# Changing a nanobody against a Uma2 family endonuclease

The target is a Uma2 family endonuclease from Bacillaceae, possibly a single domain of it.

Target sequence: MNPESSKLYTYADYVQWDGRWELIDGKAYNMSPSPTWEHQFAVMELSFAFRSHFQNKNCYVAIAPFDVRLSESDDYTYAKHVVQPDISVICNRNNLTPNGCLDAPTLIVEVLSPSTALKVYLII

Starting nanobody, numbered sequentially along the chain: QVQLQESGGGLVQAGGSLRLSCAVSGSVSRVKILDWYRQAPGKQRELVASLIKDVETNYADSVKGRFTITRDNAKNTVYLQMNSLKPEDTAVYYCHANAGDGSGPSPPEQYWGQGTQVTVSS

Every structure and effect on binding described here is computed rather than measured.

## Round 1: Asn98 to Gln

The binder's Asn98, in CDR3, makes a backbone hydrogen bond to the target's Gln16. Would the Gln variant bind less well than the starting design, the initial baseline?

Result: No, it is predicted to bind better and becomes the baseline. Gln98 only grazes target Ala12 and Tyr78, and binder Pro107 stops resting on target Lys7, so the contacts do not explain the gain.

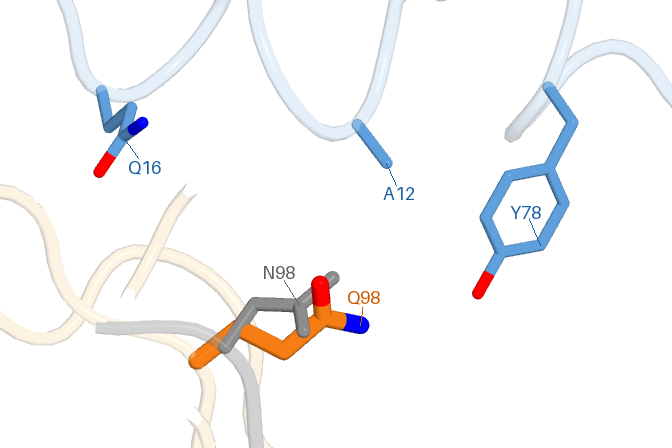
Asn98 to Gln, with the old side chain gray, the new one orange, and target Ala12, Gln16 and Tyr78 blue. Throughout, dashed lines are the polar contacts of just the one model drawn; a bond that most other predictions lack is treated as absent in the text.

## Round 2: Ile33 to Thr, Gly104 to Ser

Ile33 in CDR1 packs against target Ala12 and Val15, while Gly104 in CDR3 brushes target Trp17 and Trp21. How would Thr and Ser here affect the bound state?

Result: The modelled bound state is greatly destabilised, with no reliable placement of the binder, and the baseline stays. Polar threonine may suit the helix's hydrophobic patch poorly, though either change could be responsible.

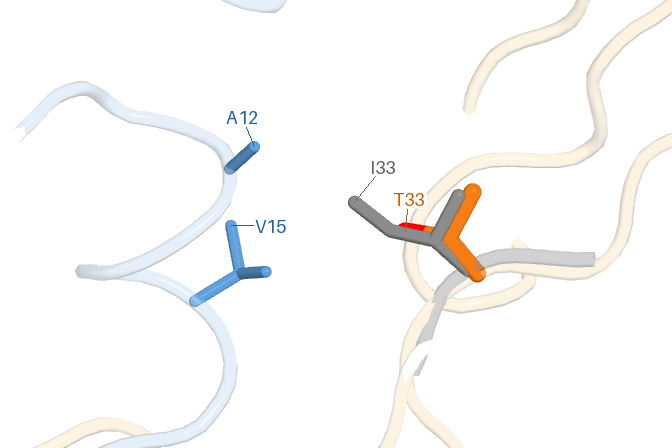
Ile33 to Thr, overlaid on the baseline pose, with target Ala12 and Val15.

## Round 3: Glu56 to Asp, Gly104 to Arg

Glu56 in CDR2 forms a salt bridge with target Arg69 and hydrogen bonds to Thr97 and Asn99. Binder Gly104 skims target Trp17 and Trp21. Would the Asp and Arg variant be preferred over the baseline?

Result: No, the baseline is predicted to bind far better, and the variant's position is uncertain. Aspartate keeps the charge but may lack the reach, while arginine could crowd the tryptophans.

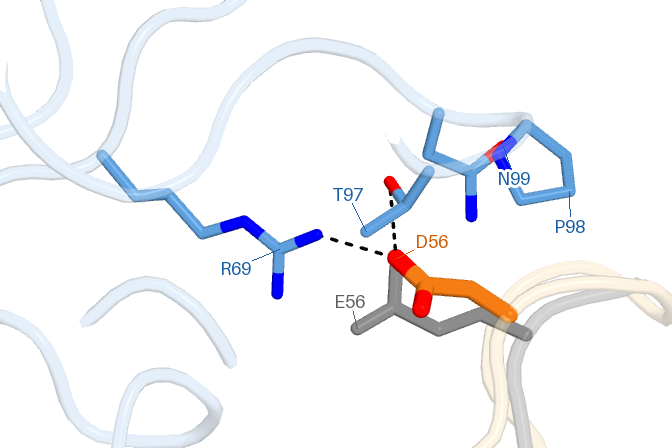
Glu56 to Asp, with target Arg69, Thr97, Pro98 and Asn99.

## Round 4: Ile52 to Tyr, Gly104 to Tyr

Ile52 in CDR2 rests on target Thr77 and makes a backbone hydrogen bond to Asn99. Binder Gly104 lies beside target Trp17 and Trp21. Do tyrosines at both positions weaken or strengthen the association?

Result: They weaken the predicted association sharply, leaving no trustworthy pose, and are dropped. One or both sites may lack room for a ring.

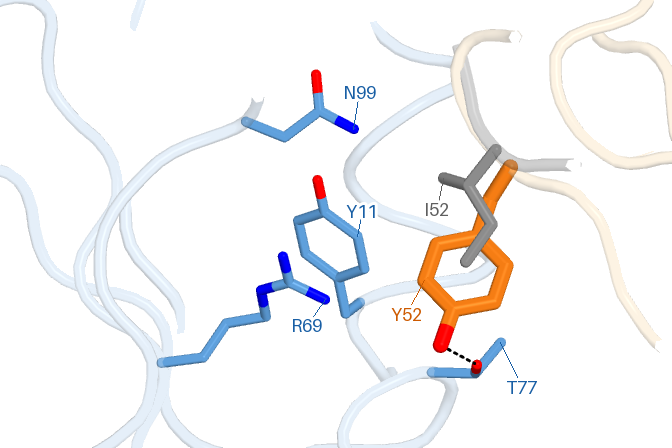
Ile52 to Tyr, with target Tyr11, Arg69, Thr77 and Asn99.

## Round 5: Ala99 to Pro, Gly100 to Lys

In CDR3, Ala99 lightly touches target Gln16, and Gly100 makes a backbone hydrogen bond to it. Could Pro and Lys weaken the interaction?

Result: Yes, a large loss is expected, and the baseline holds. The binder cannot be placed with confidence. Proline restricts the backbone, as does losing glycine, so either might distort this stretch of loop.

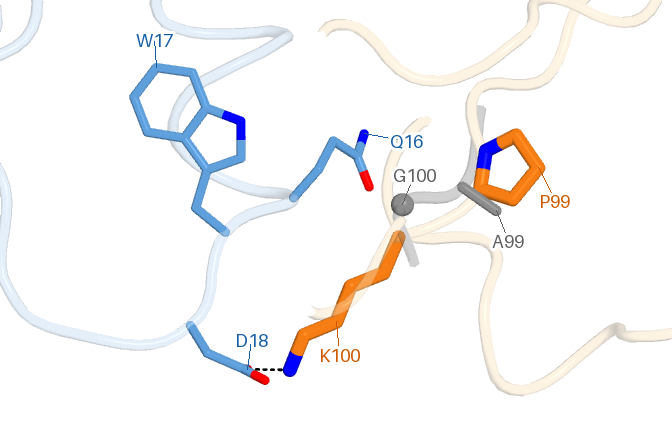
Ala99 to Pro and Gly100 to Lys, with target Gln16, Trp17 and Asp18.

## Round 6: Gly102 to Leu, Pro107 to Asn

Both CDR3 residues make only faint contact, Gly102 with target Gln16 and Asp18, and Pro107 with target Tyr9 and Asp13. Would the Leu and Asn variant bind less well than the baseline?

Result: Yes, its predicted binding is weaker, and it is set aside. Leu102 packs against target Trp17 and pairs backbone to backbone with Asp18, while Asn107 rests on target Tyr9 and hydrogen bonds to Asp13. These added contacts leave the loss unexplained.

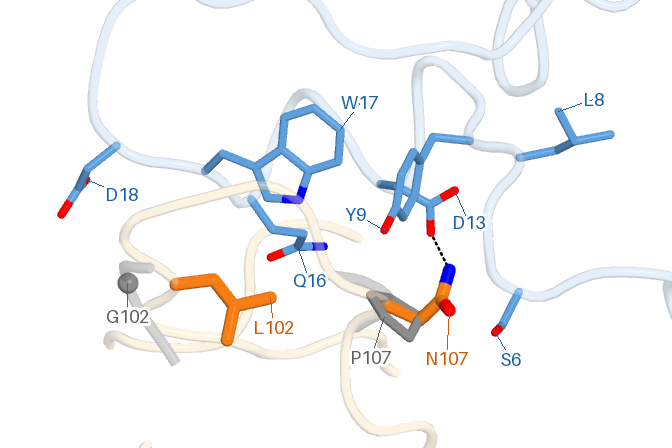
Gly102 to Leu and Pro107 to Asn, with target Tyr9, Asp13, Trp17 and Asp18.

## Round 7: Lys32 to Gln, Glu56 to Trp

Lys32 in CDR1 lies against target Val15 and Gln16, and binder Glu56 engages target Arg69, Thr97 and Asn99. What would Gln and Trp do to the bound state?

Result: The computed complex is strongly destabilised and its arrangement unclear, so neither change is kept. Tryptophan cannot replace the salt bridge, a plausible cause, though Gln32 may contribute.

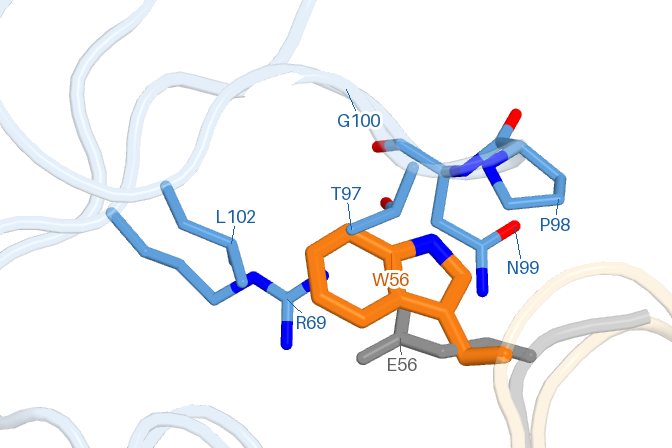
Glu56 to Trp, overlaid on the baseline pose, with target Arg69, Thr97 and Asn99.

## Round 8: Ile52 to Leu, Gly100 to Ile

Binder Ile52 contacts target Thr77 and Asn99, and binder Gly100 has its backbone hydrogen bond to target Gln16. Would the Leu and Ile variant be preferred for engaging the target?

Result: No, the prediction heavily favors the baseline and finds no dependable pose for the variant. Leucine is a conservative replacement, so branched isoleucine in place of flexible glycine seems the likelier cause, although the pair cannot show this.

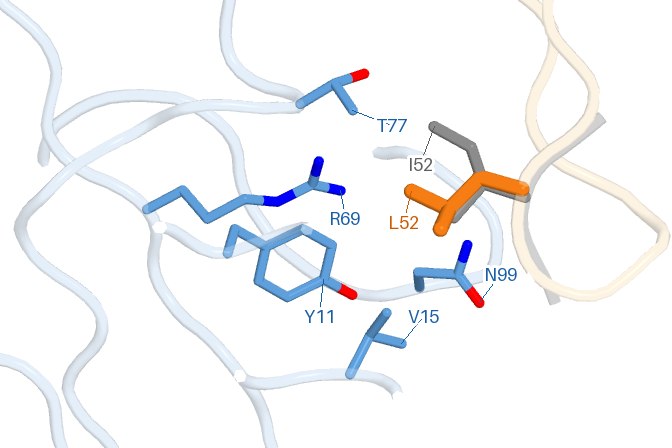
Ile52 to Leu, with target Tyr11, Thr77 and Asn99.

## Round 9: Asn58 to Gln, Ser106 to Lys

Asn58 in CDR2 hydrogen bonds to target Thr77, and Ser106 in CDR3 makes a backbone hydrogen bond to target Trp17. Do Gln and Lys weaken or strengthen the association?

Result: They are predicted to strengthen it, and both join Gln98 in the baseline. Lys106 keeps the backbone bond, which needs no particular side chain, while Gln58 only brushes target Thr77 and Leu102. The contacts reveal no clear source for the gain.

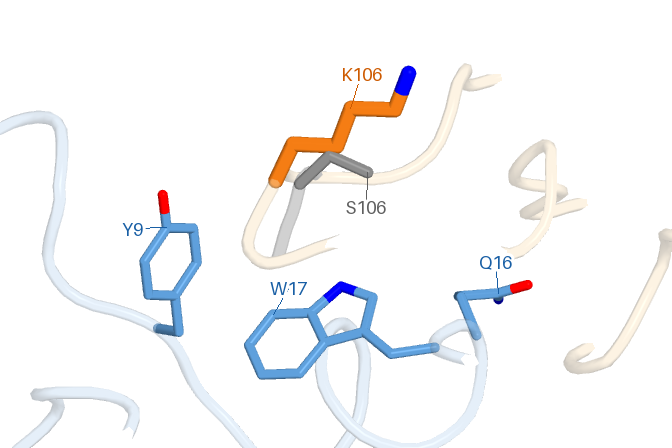
Ser106 to Lys, with target Tyr9, Gln16 and Trp17.

## Round 10: Gly100 to Leu, Gly102 to Leu

In the new baseline, these CDR3 glycines make backbone hydrogen bonds to target Gln16 and Asp18, respectively. Could leucine at both weaken the interaction?

Result: Yes, predicted binding falls steeply, no convincing pose emerges, and the baseline remains. Leu102 was compatible with a defined pose in round 6, which casts suspicion on Leu100.

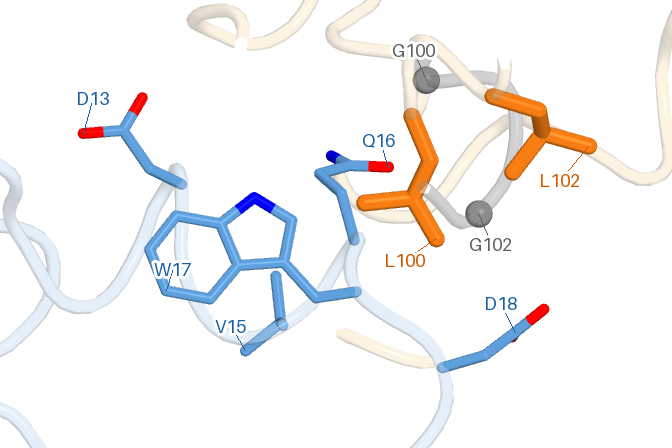
Gly100 to Leu and Gly102 to Leu, overlaid on the baseline pose, with target Gln16, Trp17 and Asp18.

## Round 11: Glu56 to Gly, Ser103 to Lys

Binder Glu56 pairs with target Arg69, rests on Thr97 and hydrogen bonds to Asn99. Ser103 in CDR3 grazes target Trp17. Would the Gly and Lys variant bind less well?

Result: Yes, it is predicted to bind less well and is dropped. Gly56 has no stable contact, and Lys103 still only grazes Trp17. Binder Ile52 loses its bond to target Asn99, and binder Lys53 comes away from target Val15 and Asn99. Binder Lys32 and Tyr37 gain hydrogen bonds to the target's Val15 backbone and Tyr78, respectively, and Ile52 meets target Tyr11, but these apparently cannot offset the losses.

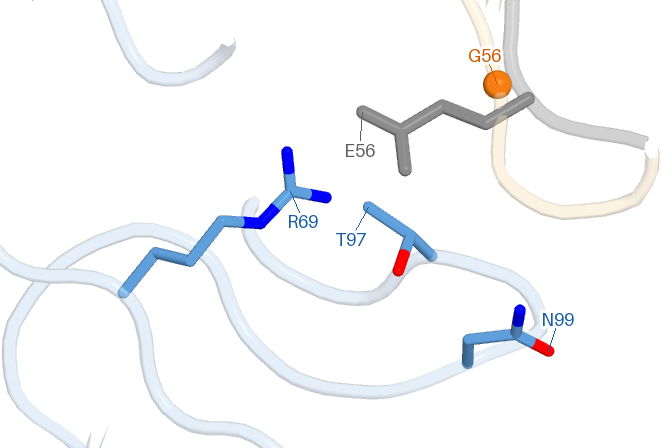
Glu56 to Gly, with target Arg69, Thr97 and Asn99.

## Round 12: Gly104 to Leu, Lys106 to Val

In CDR3, Gly104 skims target Trp17 and Trp21, and Lys106 makes a backbone hydrogen bond to that same Trp17. How would Leu and Val affect the bound state?

Result: It is greatly destabilised in the prediction, so the baseline stays. Leu104 packs against Trp21, but Val106 loses the backbone bond and hardly reaches Trp17. Bulk at 104 or branching at 106 may displace the loop.

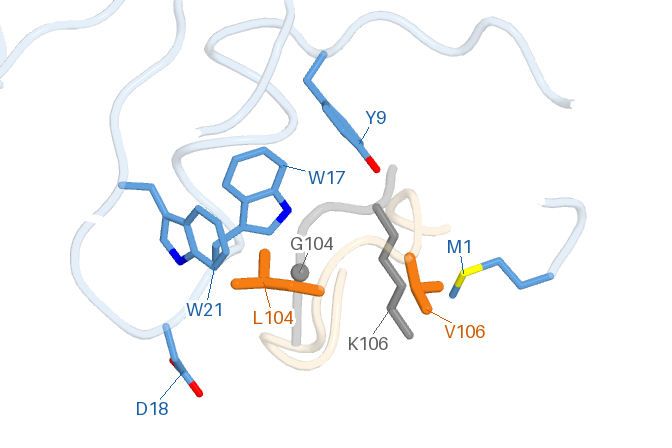
Gly104 to Leu and Lys106 to Val, with target Tyr9, Trp17 and Trp21.

## Round 13: Gly100 to Tyr

Binder Gly100 meets target Gln16 through a backbone hydrogen bond. Would the Tyr variant be preferred over the baseline?

Result: No, the baseline is expected to bind far better and is retained. This change alone leaves the binder's placement uncertain, suggesting that the loop needs glycine's small size or backbone freedom to approach Gln16.

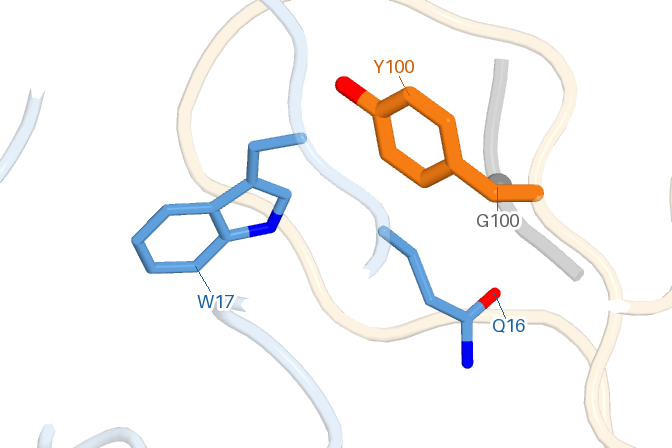
Gly100 to Tyr, with target Gln16 and Trp17.

## Round 14: Gly100 to Thr, Gly104 to Tyr

Binder Gly100 bonds to target Gln16, and binder Gly104 lightly contacts target Trp17 and Trp21. Do Thr and Tyr weaken or strengthen the association?

Result: They greatly weaken the modelled association, give no reliable pose, and are discarded. Even threonine may be too much for position 100, though Tyr104 could also account for the loss.

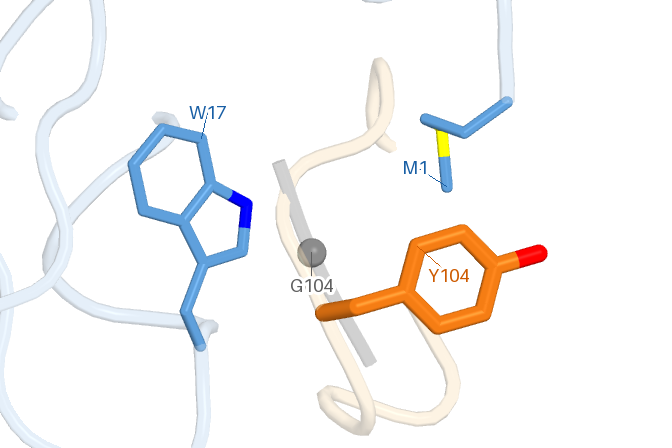
Gly104 to Tyr, with target Met1 and Trp17.

## Round 15: Ile52 to Phe, Glu56 to Tyr

Binder Ile52 touches target Thr77 and Asn99, while binder Glu56 holds target Arg69, Thr97 and Asn99. Could these aromatic replacements weaken the interaction?

Result: Yes, the predicted loss is large, the pose is unresolved, and the baseline stands. The rings may crowd CDR2, and tyrosine lacks the negative charge that complements Arg69.

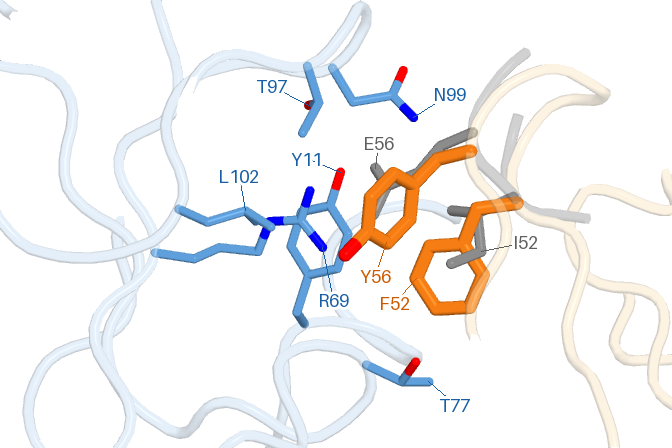
Ile52 to Phe and Glu56 to Tyr, with target Arg69, Thr77, Thr97 and Asn99.

## Round 16: Arg30 to Tyr, Gly100 to Asp

Arg30 in CDR1 just reaches target Gln16 and Asp18, and binder Gly100 makes its backbone bond to Gln16. Would the Tyr and Asp variant bind less well?

Result: Yes, far less well by prediction, with no credible placement, so it is not kept. Losing glycine probably matters again. Removing a positive charge and adding a negative one near target Asp18 could also hurt.

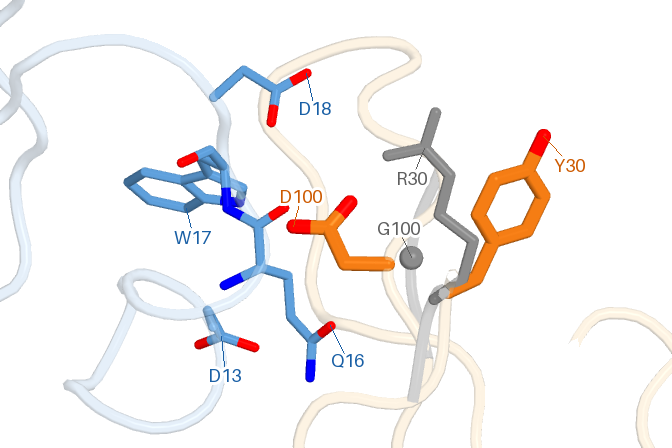
Arg30 to Tyr and Gly100 to Asp, overlaid on the baseline pose, with target Asp13, Gln16 and Asp18.

## Round 17: Pro107 to Ser, Pro108 to Ala

In CDR3, Pro107 brushes target Tyr9 and Asp13, and its neighbour Pro108 rests against target Asp13 and Gln16. What impact would Ser and Ala have on the bound state?

Result: The modelled bound state is stabilised, and both changes enter the baseline. Ser107 keeps the light contacts, while Ala108 stays against Gln16 and gains a backbone hydrogen bond to Asp13. Binder Lys32 leaves target Val15, but Ser50 in CDR2 now hydrogen bonds to target Thr77, and framework residues Tyr37 and Leu47 engage target Tyr78. Replacing the prolines frees backbone NH groups and may let the binder settle closer.

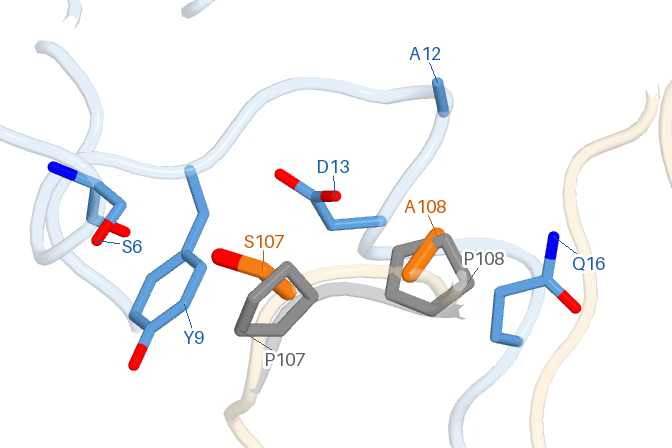
Pro107 to Ser and Pro108 to Ala, with target Tyr9, Asp13 and Gln16.

## Round 18: Lys32 to Tyr, Glu56 to Leu

Binder Lys32 lies against target Gln16, and binder Glu56 bonds to target Arg69, Thr97 and Asn99. Would the Tyr and Leu variant be preferred for engaging the target?

Result: No, the baseline's predicted binding is far better, and the variant's pose is doubtful. Leucine offers neither charge nor side-chain hydrogen bonds to this polar site, a likely cost, though Tyr32 may share the blame.

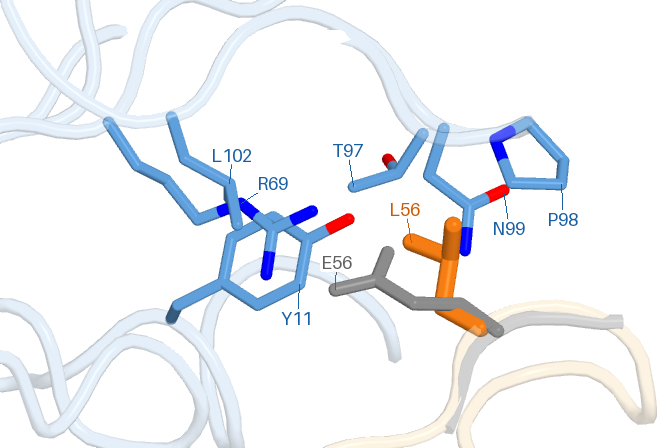
Glu56 to Leu, overlaid on the baseline pose, with target Arg69, Thr97 and Asn99.

## What this target wants from a binder

The best design comes from round 17 and carries Asn58 to Gln, Asn98 to Gln, Ser106 to Lys, Pro107 to Ser and Pro108 to Ala. It is predicted to bind far better than the start, with a confidently modelled interface.

Final sequence: QVQLQESGGGLVQAGGSLRLSCAVSGSVSRVKILDWYRQAPGKQRELVASLIKDVETQYADSVKGRFTITRDNAKNTVYLQMNSLKPEDTAVYYCHAQAGDGSGPKSAEQYWGQGTQVTVSS

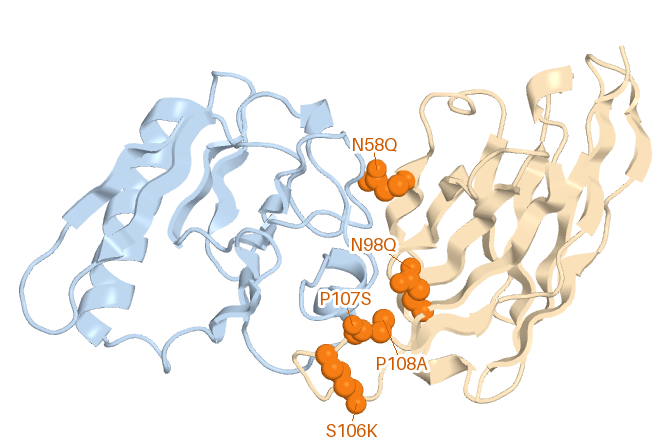
The final complex, with the target pale blue, the binder pale orange and side chains that differ from the start as orange spheres.

The predictions favor a CDR3 that binds largely through its backbone, along target Tyr9, Asp13 and Gln16 to Asp18. Glycine at 100 has the clearest support, and glycines at 102 and 104 also appear preferred. Binder Pro105, never varied, nestles among target Tyr9, Trp17, Trp21 and Ala28. Gln98, which ends up hydrogen bonded to target Tyr78, is favored on its own. Gln58 with Lys106, and Ser107 with Ala108, are supported only as pairs.

In CDR2, the predictions favor glutamate at 56, facing target Arg69, Thr97 and Asn99, and isoleucine at 52, against target Tyr11 and Thr77, although neither was changed alone. Binder Lys32, Ile33 and Lys53 cover the target helix around Ala12 to Gln16, binder Val55 meets target Pro98, and binder Tyr37, Leu47 and Ser50 hold target Thr77 and Tyr78.

The predictions argue against adding side chains at 100 or 104, giving up Glu56, or putting rings at 52. Extra contacts alone do not ensure better predicted binding, and preserving the fit of the CDR3 backbone appears to matter more.